A phenylalanine on one helix is the most distinctive residue of this site on the TusA-related sulfurtransferase from Eubacteriales. The binder was a 118-residue nanobody, and residues are numbered sequentially along each chain, not by an antibody convention. All structures and changes in binding came from computation, not experiment.

Target sequence: MIQRRMTLDHPIGLHDVRKVVERIKNIGEGEELVIQMSSQDSFRAEGIFSVLDKKDYQWTAKGGHDGNDYYIVARKR

Starting nanobody: QVQLQESGGGLVQAGGSLRLSCAASAANVRFNAMGWYRQAPGKERAAAAAAFDNGSTWAADSVKGRFTISRDNAKNTVYLQMNSLKPEDTAVYYCAAVASSRLPGVYWGQGTQVTVSS

Modelled complex:
């Protein structure tokens, strides 16, 4: 499994959803995208979850070790 | 379907304490994050605190040292212990949760009013 990474700057918004749409085009079978953001944006990520679902990517999300970062991990279904 | 139910809000004088609770009513749903946003009159909704399924937590600078978030994963419940309350803490407090399995998405409660009088 190959991990590809991107980081979104606080605060996340519509332009970040567009960045994810563009980046996920390069994520195929055998790869996963790790999207890092501030924990304070964890509940603002609905647009990202929606686009991943729409593009048929499965996703999970988790907090980082110290609680300051939040991660969405996406794979092609 | 996932529903979030907040409780514990109310009126309290400055320097006082309140404990908010939020229970998620959904069978077999695990939440990778649960937390609290608040919206004061005339302001945008802002994140107050979050608790993640790995046990780590985050709190906004404005509430660090005064608010403590915790969760009981067996009950799908998150708590916010609010101490040393100030009038500027007056807001509607919204519970939020993120699920990534079975019923994926972000879920919000209806909000509970916290009013801190001087």
């Amino acid at each position: 499994m190959i991990q590809r990474r991107m980081t979104l700057d606080h605060p996340i918004g519509l332009h970040d959803v567009r960045k994810v749409v563009e980046r996920i085009k390069n994520i195929g079978e055998g790869e996963e995208l790790v999207i890092q953001m501030s924990s304070q944006d964890s509940f603002r990520a609905e647009g990202i979850f929606s686009v991943l679902d729409k593009k048929d990517y499965q996703w999970t999300a988790k907090g980082g070790h110290d609680g300051n970062d939040y991660y969405i991990v996406a794979r092609k279904r | 379907q996932v529903q979030l139910q907040e409780s514990g809000g109310g009126l309290v004088q400055a320097g006082g304490s309140l404990r908010l609770s939020c229970a998620a009513s959904a069978a077999n749903v695990r939440f990778n994050a649960m937390g609290w946003y608040r919206q004061a009159p005339g302001k945008e909704r802002a994140a107050a605190a979050a608790a993640f399924d790995n046990g780590s937590t985050w709190a906004a600078d404005s509430v660090k040292g005064r608010f403590t978030i915790s969760r009981d994963n067996a009950k799908n419940t998150v708590y916010l212990q609010m101490n040393s309350l100030k009038p500027e803490d007056t807001a509607v407090y919204y519970c939020a949760a993120v699920a990534s399995s079975r019923l994926p998405g972000v879920y919000w409660g209806q909000g509970t009013q916290v009013t801190v009088s001087s």

In the starting model, the nanobody's A33, Y37, A50, A96, V98, V106 and W108 surrounded that phenylalanine, target F43. CDR2 lay along target S39, Q40 and the G63–G64 turn, while CDR3 reached target F49 and the strand bearing W59. Every swap below was in the nanobody, and each round was compared with the running best, initially this design.

## Round 1

A33->W and V98->S changed two residues that touched target F43, with V98 also meeting F49. The pair was predicted to destabilize the complex severely and was dropped. No reliable binding arrangement emerged. Tryptophan may have crowded F43, or serine may have been too polar for this aromatic patch.

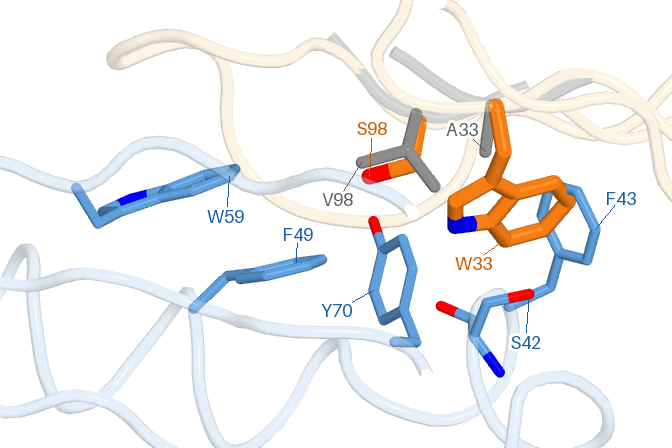
A33->W and V98->S overlaid on the earlier pose near target F43, F49 and W59, with old side chains gray, new ones orange and target residues blue. Dashes in these pictures mark polar contacts in a single prediction; the text counts only contacts that most of the models share.

## Round 2

M34->N replaced a residue that only grazed target F43, and N54->Y removed hydrogen bonds to the backbone of target G63 and G64. A large reduction in affinity was expected, so the starting design stood. N34 remained peripheral, Y54 found no lasting partner, and CDR3 traded a contact with target W59 for others with F49 and D53. Position 34 usually faces the nanobody core, where a polar amide could have unsettled the fold.

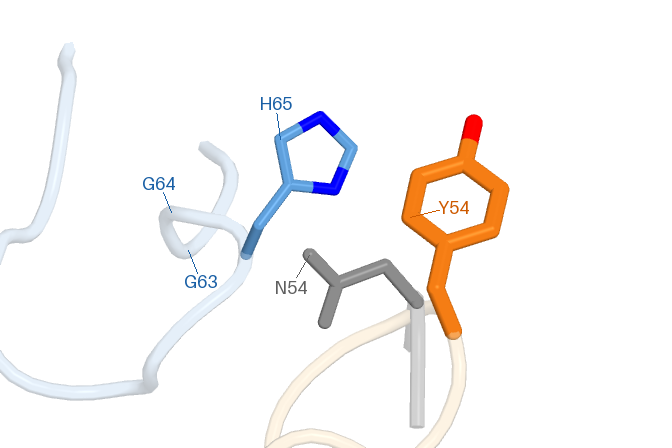
N54->Y beside target G63, G64 and H65.

## Round 3

N32 touched target A61 and hydrogen-bonded to Y70, while S100 rested against target W59. The swaps N32->S and S100->D were predicted to stabilize the complex, and both entered the running best. S32 kept the A61 contact without the hydrogen bond, and D100 lay against target T60. The neighboring binder S101 now met target Q58 and hydrogen-bonded to the W59 backbone. Better pairing of CDR3 with this strand may explain the gain, though neither swap was isolated.

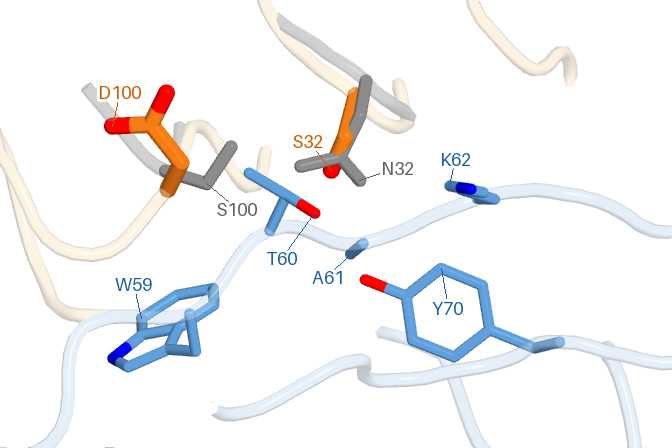
N32->S and S100->D near target W59, T60, A61 and Y70.

## Round 4

A97->M changed a residue at the fringe of target F43, and V98->A shortened one touching target F43, F49 and W59. Predicted affinity was essentially unchanged, and the running best was retained. M97 stayed marginal, while A98 still reached both phenylalanines. Binder S32 gained a hydrogen bond to target Y70, but the framework lost its hold on target R44, so gains and losses may have canceled.

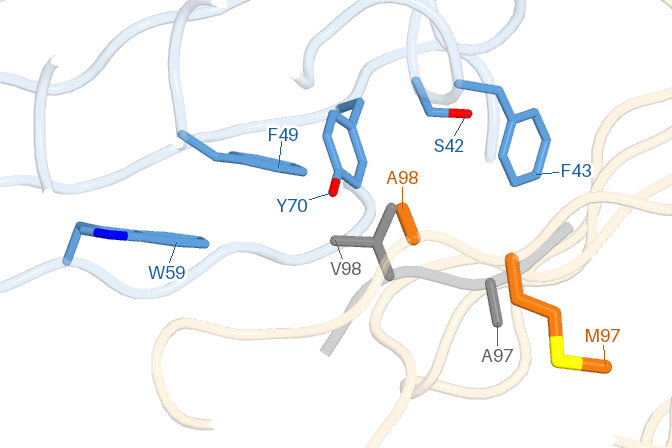
A97->M and V98->A near target F43, F49 and W59.

## Round 5

N54->T, at a residue hydrogen-bonded to the target G63 backbone, was paired with A97->M at the edge of F43. This combination was expected to reduce affinity and was set aside. T54 touched G63 and bonded to the G64 backbone, and the binder's D53 engaged target K62 and G63. These additions apparently did not offset the separation of binder V98 from target W59 and of the framework from R44.

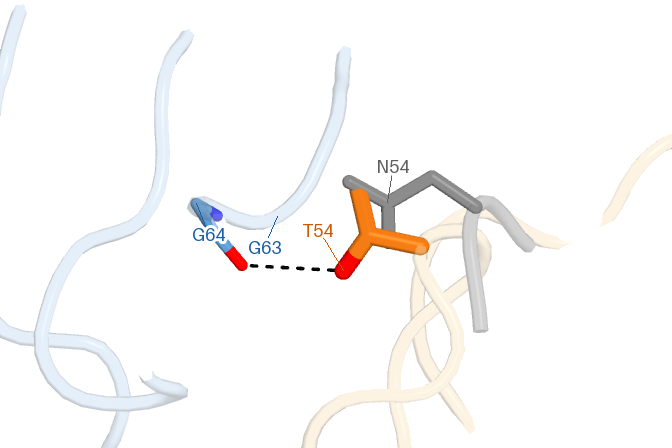
N54->T beside target G63 and G64.

## Round 6

V98->A trimmed the valine against target F43, F49 and W59, and P104->K replaced a proline lying against target D53. The complex was predicted to be destabilized, and neither swap was kept. A98 reached only F43, and the framework again lost target R44. K104 touched D53 without an evident salt bridge, so the loop may have given up proline's rigidity for little return.

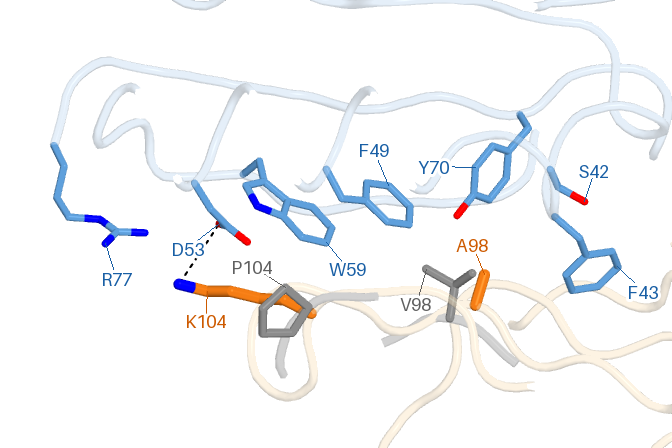
V98->A and P104->K near target F43, F49, D53 and W59.

## Round 7

G35->Y and G105->N added side chains to glycines that skirted target F43 and target E46 and F49, respectively. Affinity was expected to fall sharply, leaving the running best in place. The model could not dock this variant convincingly. Tyrosine may have filled space needed by the target helix, and CDR3 may have depended on glycine's flexibility.

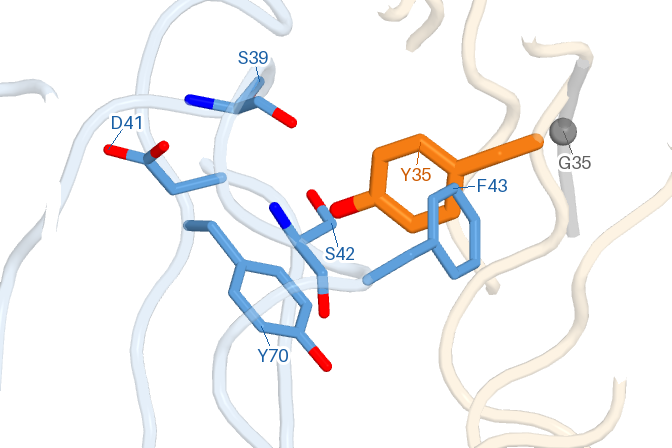
G35->Y overlaid on the earlier pose near target S39, S42 and F43.

## Round 8

S56 hydrogen-bonded to the backbone of target G64, and S101 touched target Q58 and W59 and bonded to the W59 backbone. S56->I with S101->L was predicted to destabilize the complex greatly and was discarded. No dependable pose was found. Both swaps exchanged a small hydroxyl for hydrocarbon bulk, which plausibly fitted poorly against exposed polar backbone.

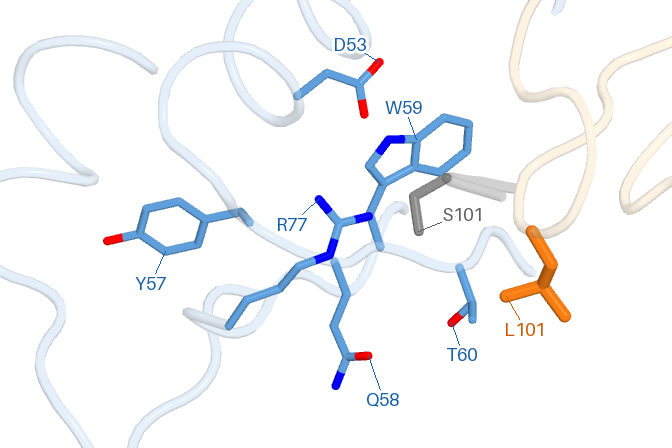
S101->L overlaid on the earlier pose near target Q58, W59 and T60.

## Round 9

S101->L, at the serine bonded to target W59, was next combined with A97->V on the margin of target F43. The expected reduction in affinity was again large, and the running best stood. The binding geometry was uncertain here too. Leucine at 101 was common to both rounds and thus the likelier cause, although it was never tested alone.

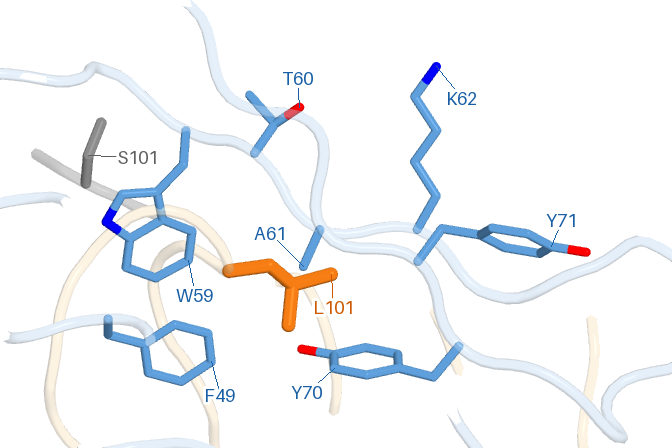
S101->L overlaid on the earlier pose near target W59, T60 and A61.

## Round 10

S56->V removed the hydroxyl bonded to the target G64 backbone, and P104->G removed the ring against target D53. Together they were predicted to destabilize the complex and were not carried forward. V56 touched target H65 and G67 without a hydrogen bond, while G104 merely brushed W59. The lost bond, a looser CDR3, or both could account for the result.

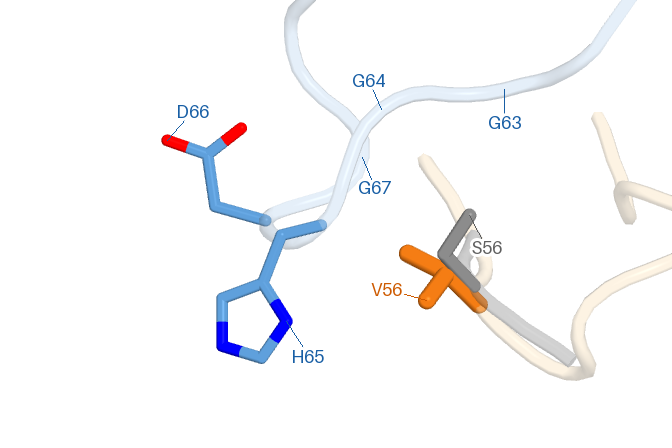
S56->V beside target G64, H65 and G67.

## Round 11

Binder W58 spanned target S39, Q40 and G67, and D100 touched target T60. W58->F with D100->T was expected to reduce affinity, so both were dropped. The smaller ring of F58 no longer reached G67, and T100 lay against target A61. Binder S101 lost its contact with Q58 and its hydrogen bonds to W59, suggesting that CDR3 had shifted along the target strand.

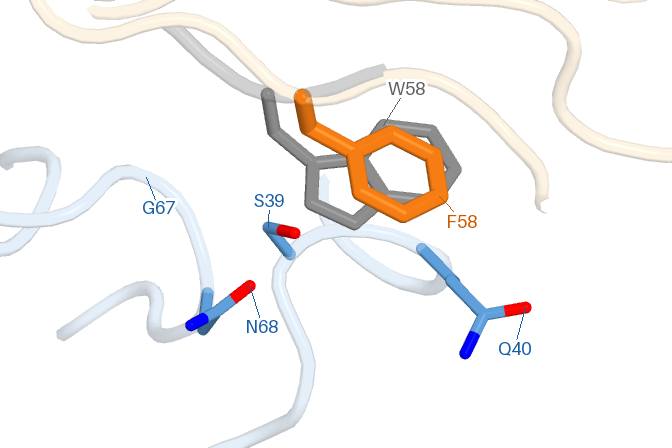
W58->F near target S39, Q40 and G67.

## Round 12

S32->D changed the serine against target A61, and D100->T again replaced the aspartate against T60. The prediction was a destabilized complex, and the running best was unchanged. D32 still met A61, and T100 touched target W59, T60 and A61, yet binder S101 lost the same interactions as in round 11. The repetition pointed to threonine, whose branching near the backbone may have altered the loop.

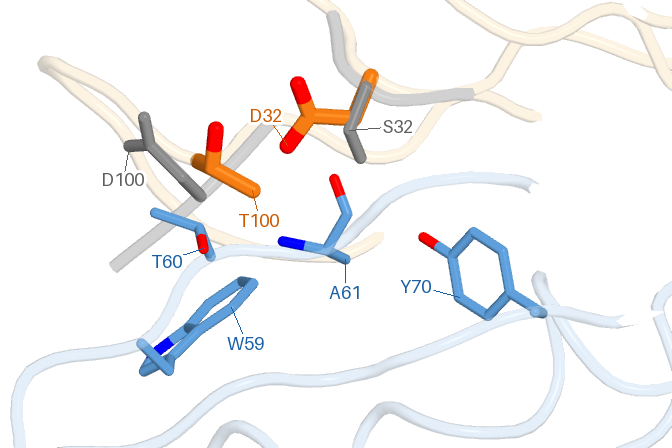
S32->D and D100->T near target W59, T60, A61 and Y70.

## Round 13

G35->N added an amide at the border of target F43, and S101->R replaced the serine engaging target Q58 and W59. These swaps were expected to reduce affinity substantially and were discarded. N35 hydrogen-bonded to target S42, but binder A33 left F43 and Y37 lost its bond to Q40, consistent with crowding. R101 touched W59 without the backbone bonds and sat near target R77, where the like charges probably repelled.

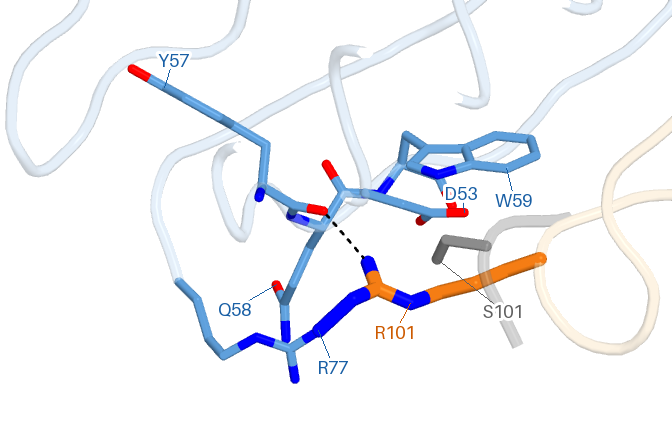
S101->R near target Q58, W59 and R77.

## Round 14

N54->T, A97->M and V98->A were combined, altering the hydrogen bond to target G63, the fringe of F43, and the contact with F43, F49 and W59. The trio was predicted to stabilize the complex and became the running best. T54 touched G63 and bonded to the G64 backbone, M97 stayed peripheral, and A98 met both phenylalanines. Binder S32 bonded to target Y70 and binder A50 regained F43, while framework contacts with R44 were lost.

This variant differed from round 4 only by N54->T and from round 5 only by V98->A, so each swap helped when the other two were present. The contacts did not clearly explain this interdependence.

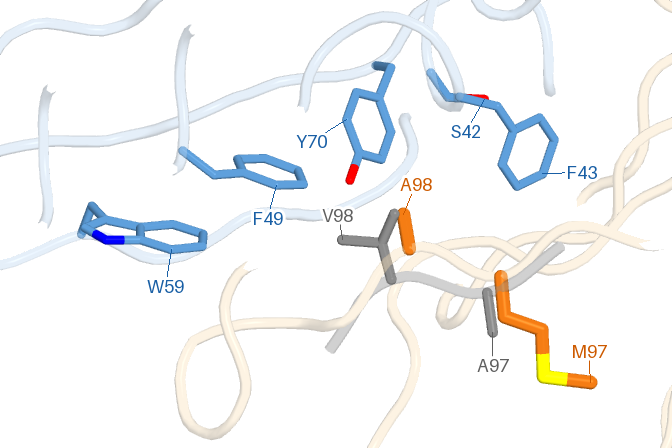
A97->M and V98->A near target F43, F49, W59 and Y70.

## Round 15

M34->V changed a residue scarcely in contact with target F43, whereas V106->S replaced one nestled against target F43, E46 and F49. Severe destabilization of the complex was predicted, and the round 14 design stood. The variant had no well-defined pose. Serine likely covered the two rings poorly, although a disturbed nanobody core at position 34 could also have contributed.

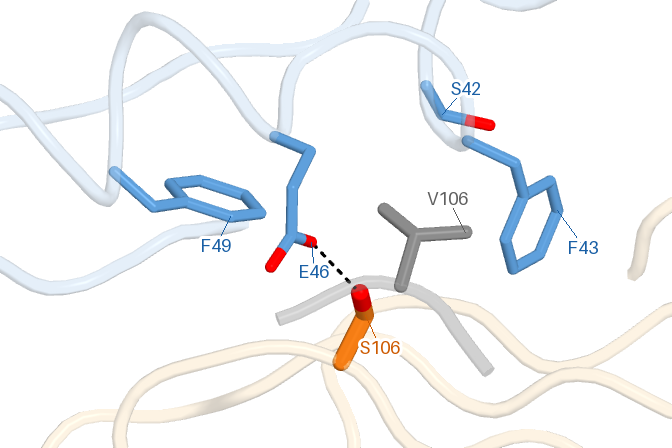
V106->S overlaid on the earlier pose near target F43, E46 and F49.

## Round 16

T54 touched target G63 and hydrogen-bonded to the G64 backbone, and D100 by now bonded to the backbone of target A61. T54->L with D100->F was expected to enhance affinity, and both were kept. L54 had no persistent target contact, but F100 lay against T60 and formed a main-chain hydrogen bond with A61. Binder S101 also met T60, and L103 settled against target F49 and D53. Improved CDR3 packing plausibly outweighed the lost CDR2 contacts, though the swaps were not separated.

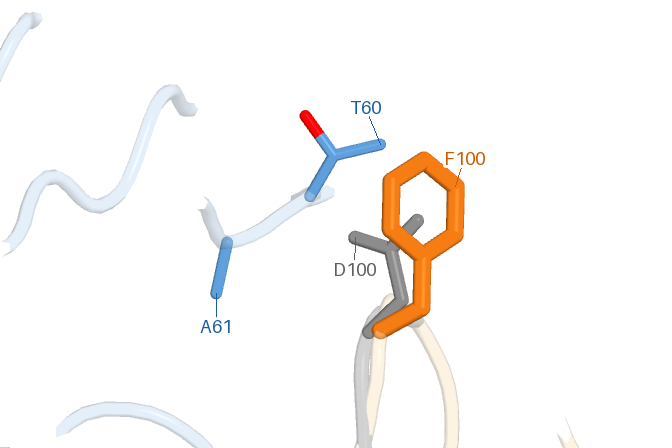
D100->F beside target T60 and A61.

## Overall result

The round 16 design was the overall best, carrying N32->S, N54->L, A97->M, V98->A and S100->F. Its interface was modelled with confidence, and its predicted affinity was far above that of the start.

Final nanobody: QVQLQESGGGLVQAGGSLRLSCAASAANVRFSAMGWYRQAPGKERAAAAAAFDLGSTWAADSVKGRFTISRDNAKNTVYLQMNSLKPEDTAVYYCAMAAFSRLPGVYWGQGTQVTVSS

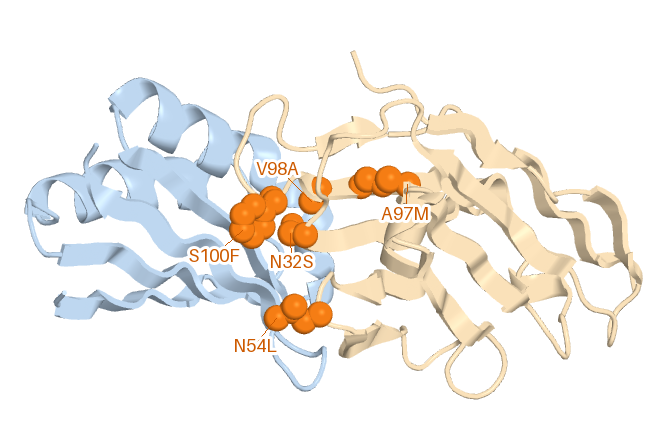
The final complex, with the target pale blue, the nanobody pale orange and side chains that differ from the start shown as orange spheres.

## What the predictions favored

The predictions favored a roomy, nonpolar pocket for target F43, with small binder residues at 33, 35, 50, 96 and 98, bordered by Y37, V106 and W108. Binder L103 and V106 supplied hydrophobic cover for target F49. Along the target strand, the preferred arrangement had phenylalanine at binder position 100 against T60, its main chain bonded to A61, and serine at 101.

Elsewhere, the favored design used binder S32 to hydrogen-bond to target Y70, S56 to bond to the G64 backbone, and the aromatics F52 and W58 to cover the S39 end of the helix. Hydrogen bonds from position 54 and contacts with target R44 appeared dispensable.

The predictions argued against added bulk at binder positions 33 and 35, leucine or arginine at 101, threonine at 100, serine at 98 or 106, and replacing M34, S56 or P104. Because swaps were always made in groups, these cautions remained inferences.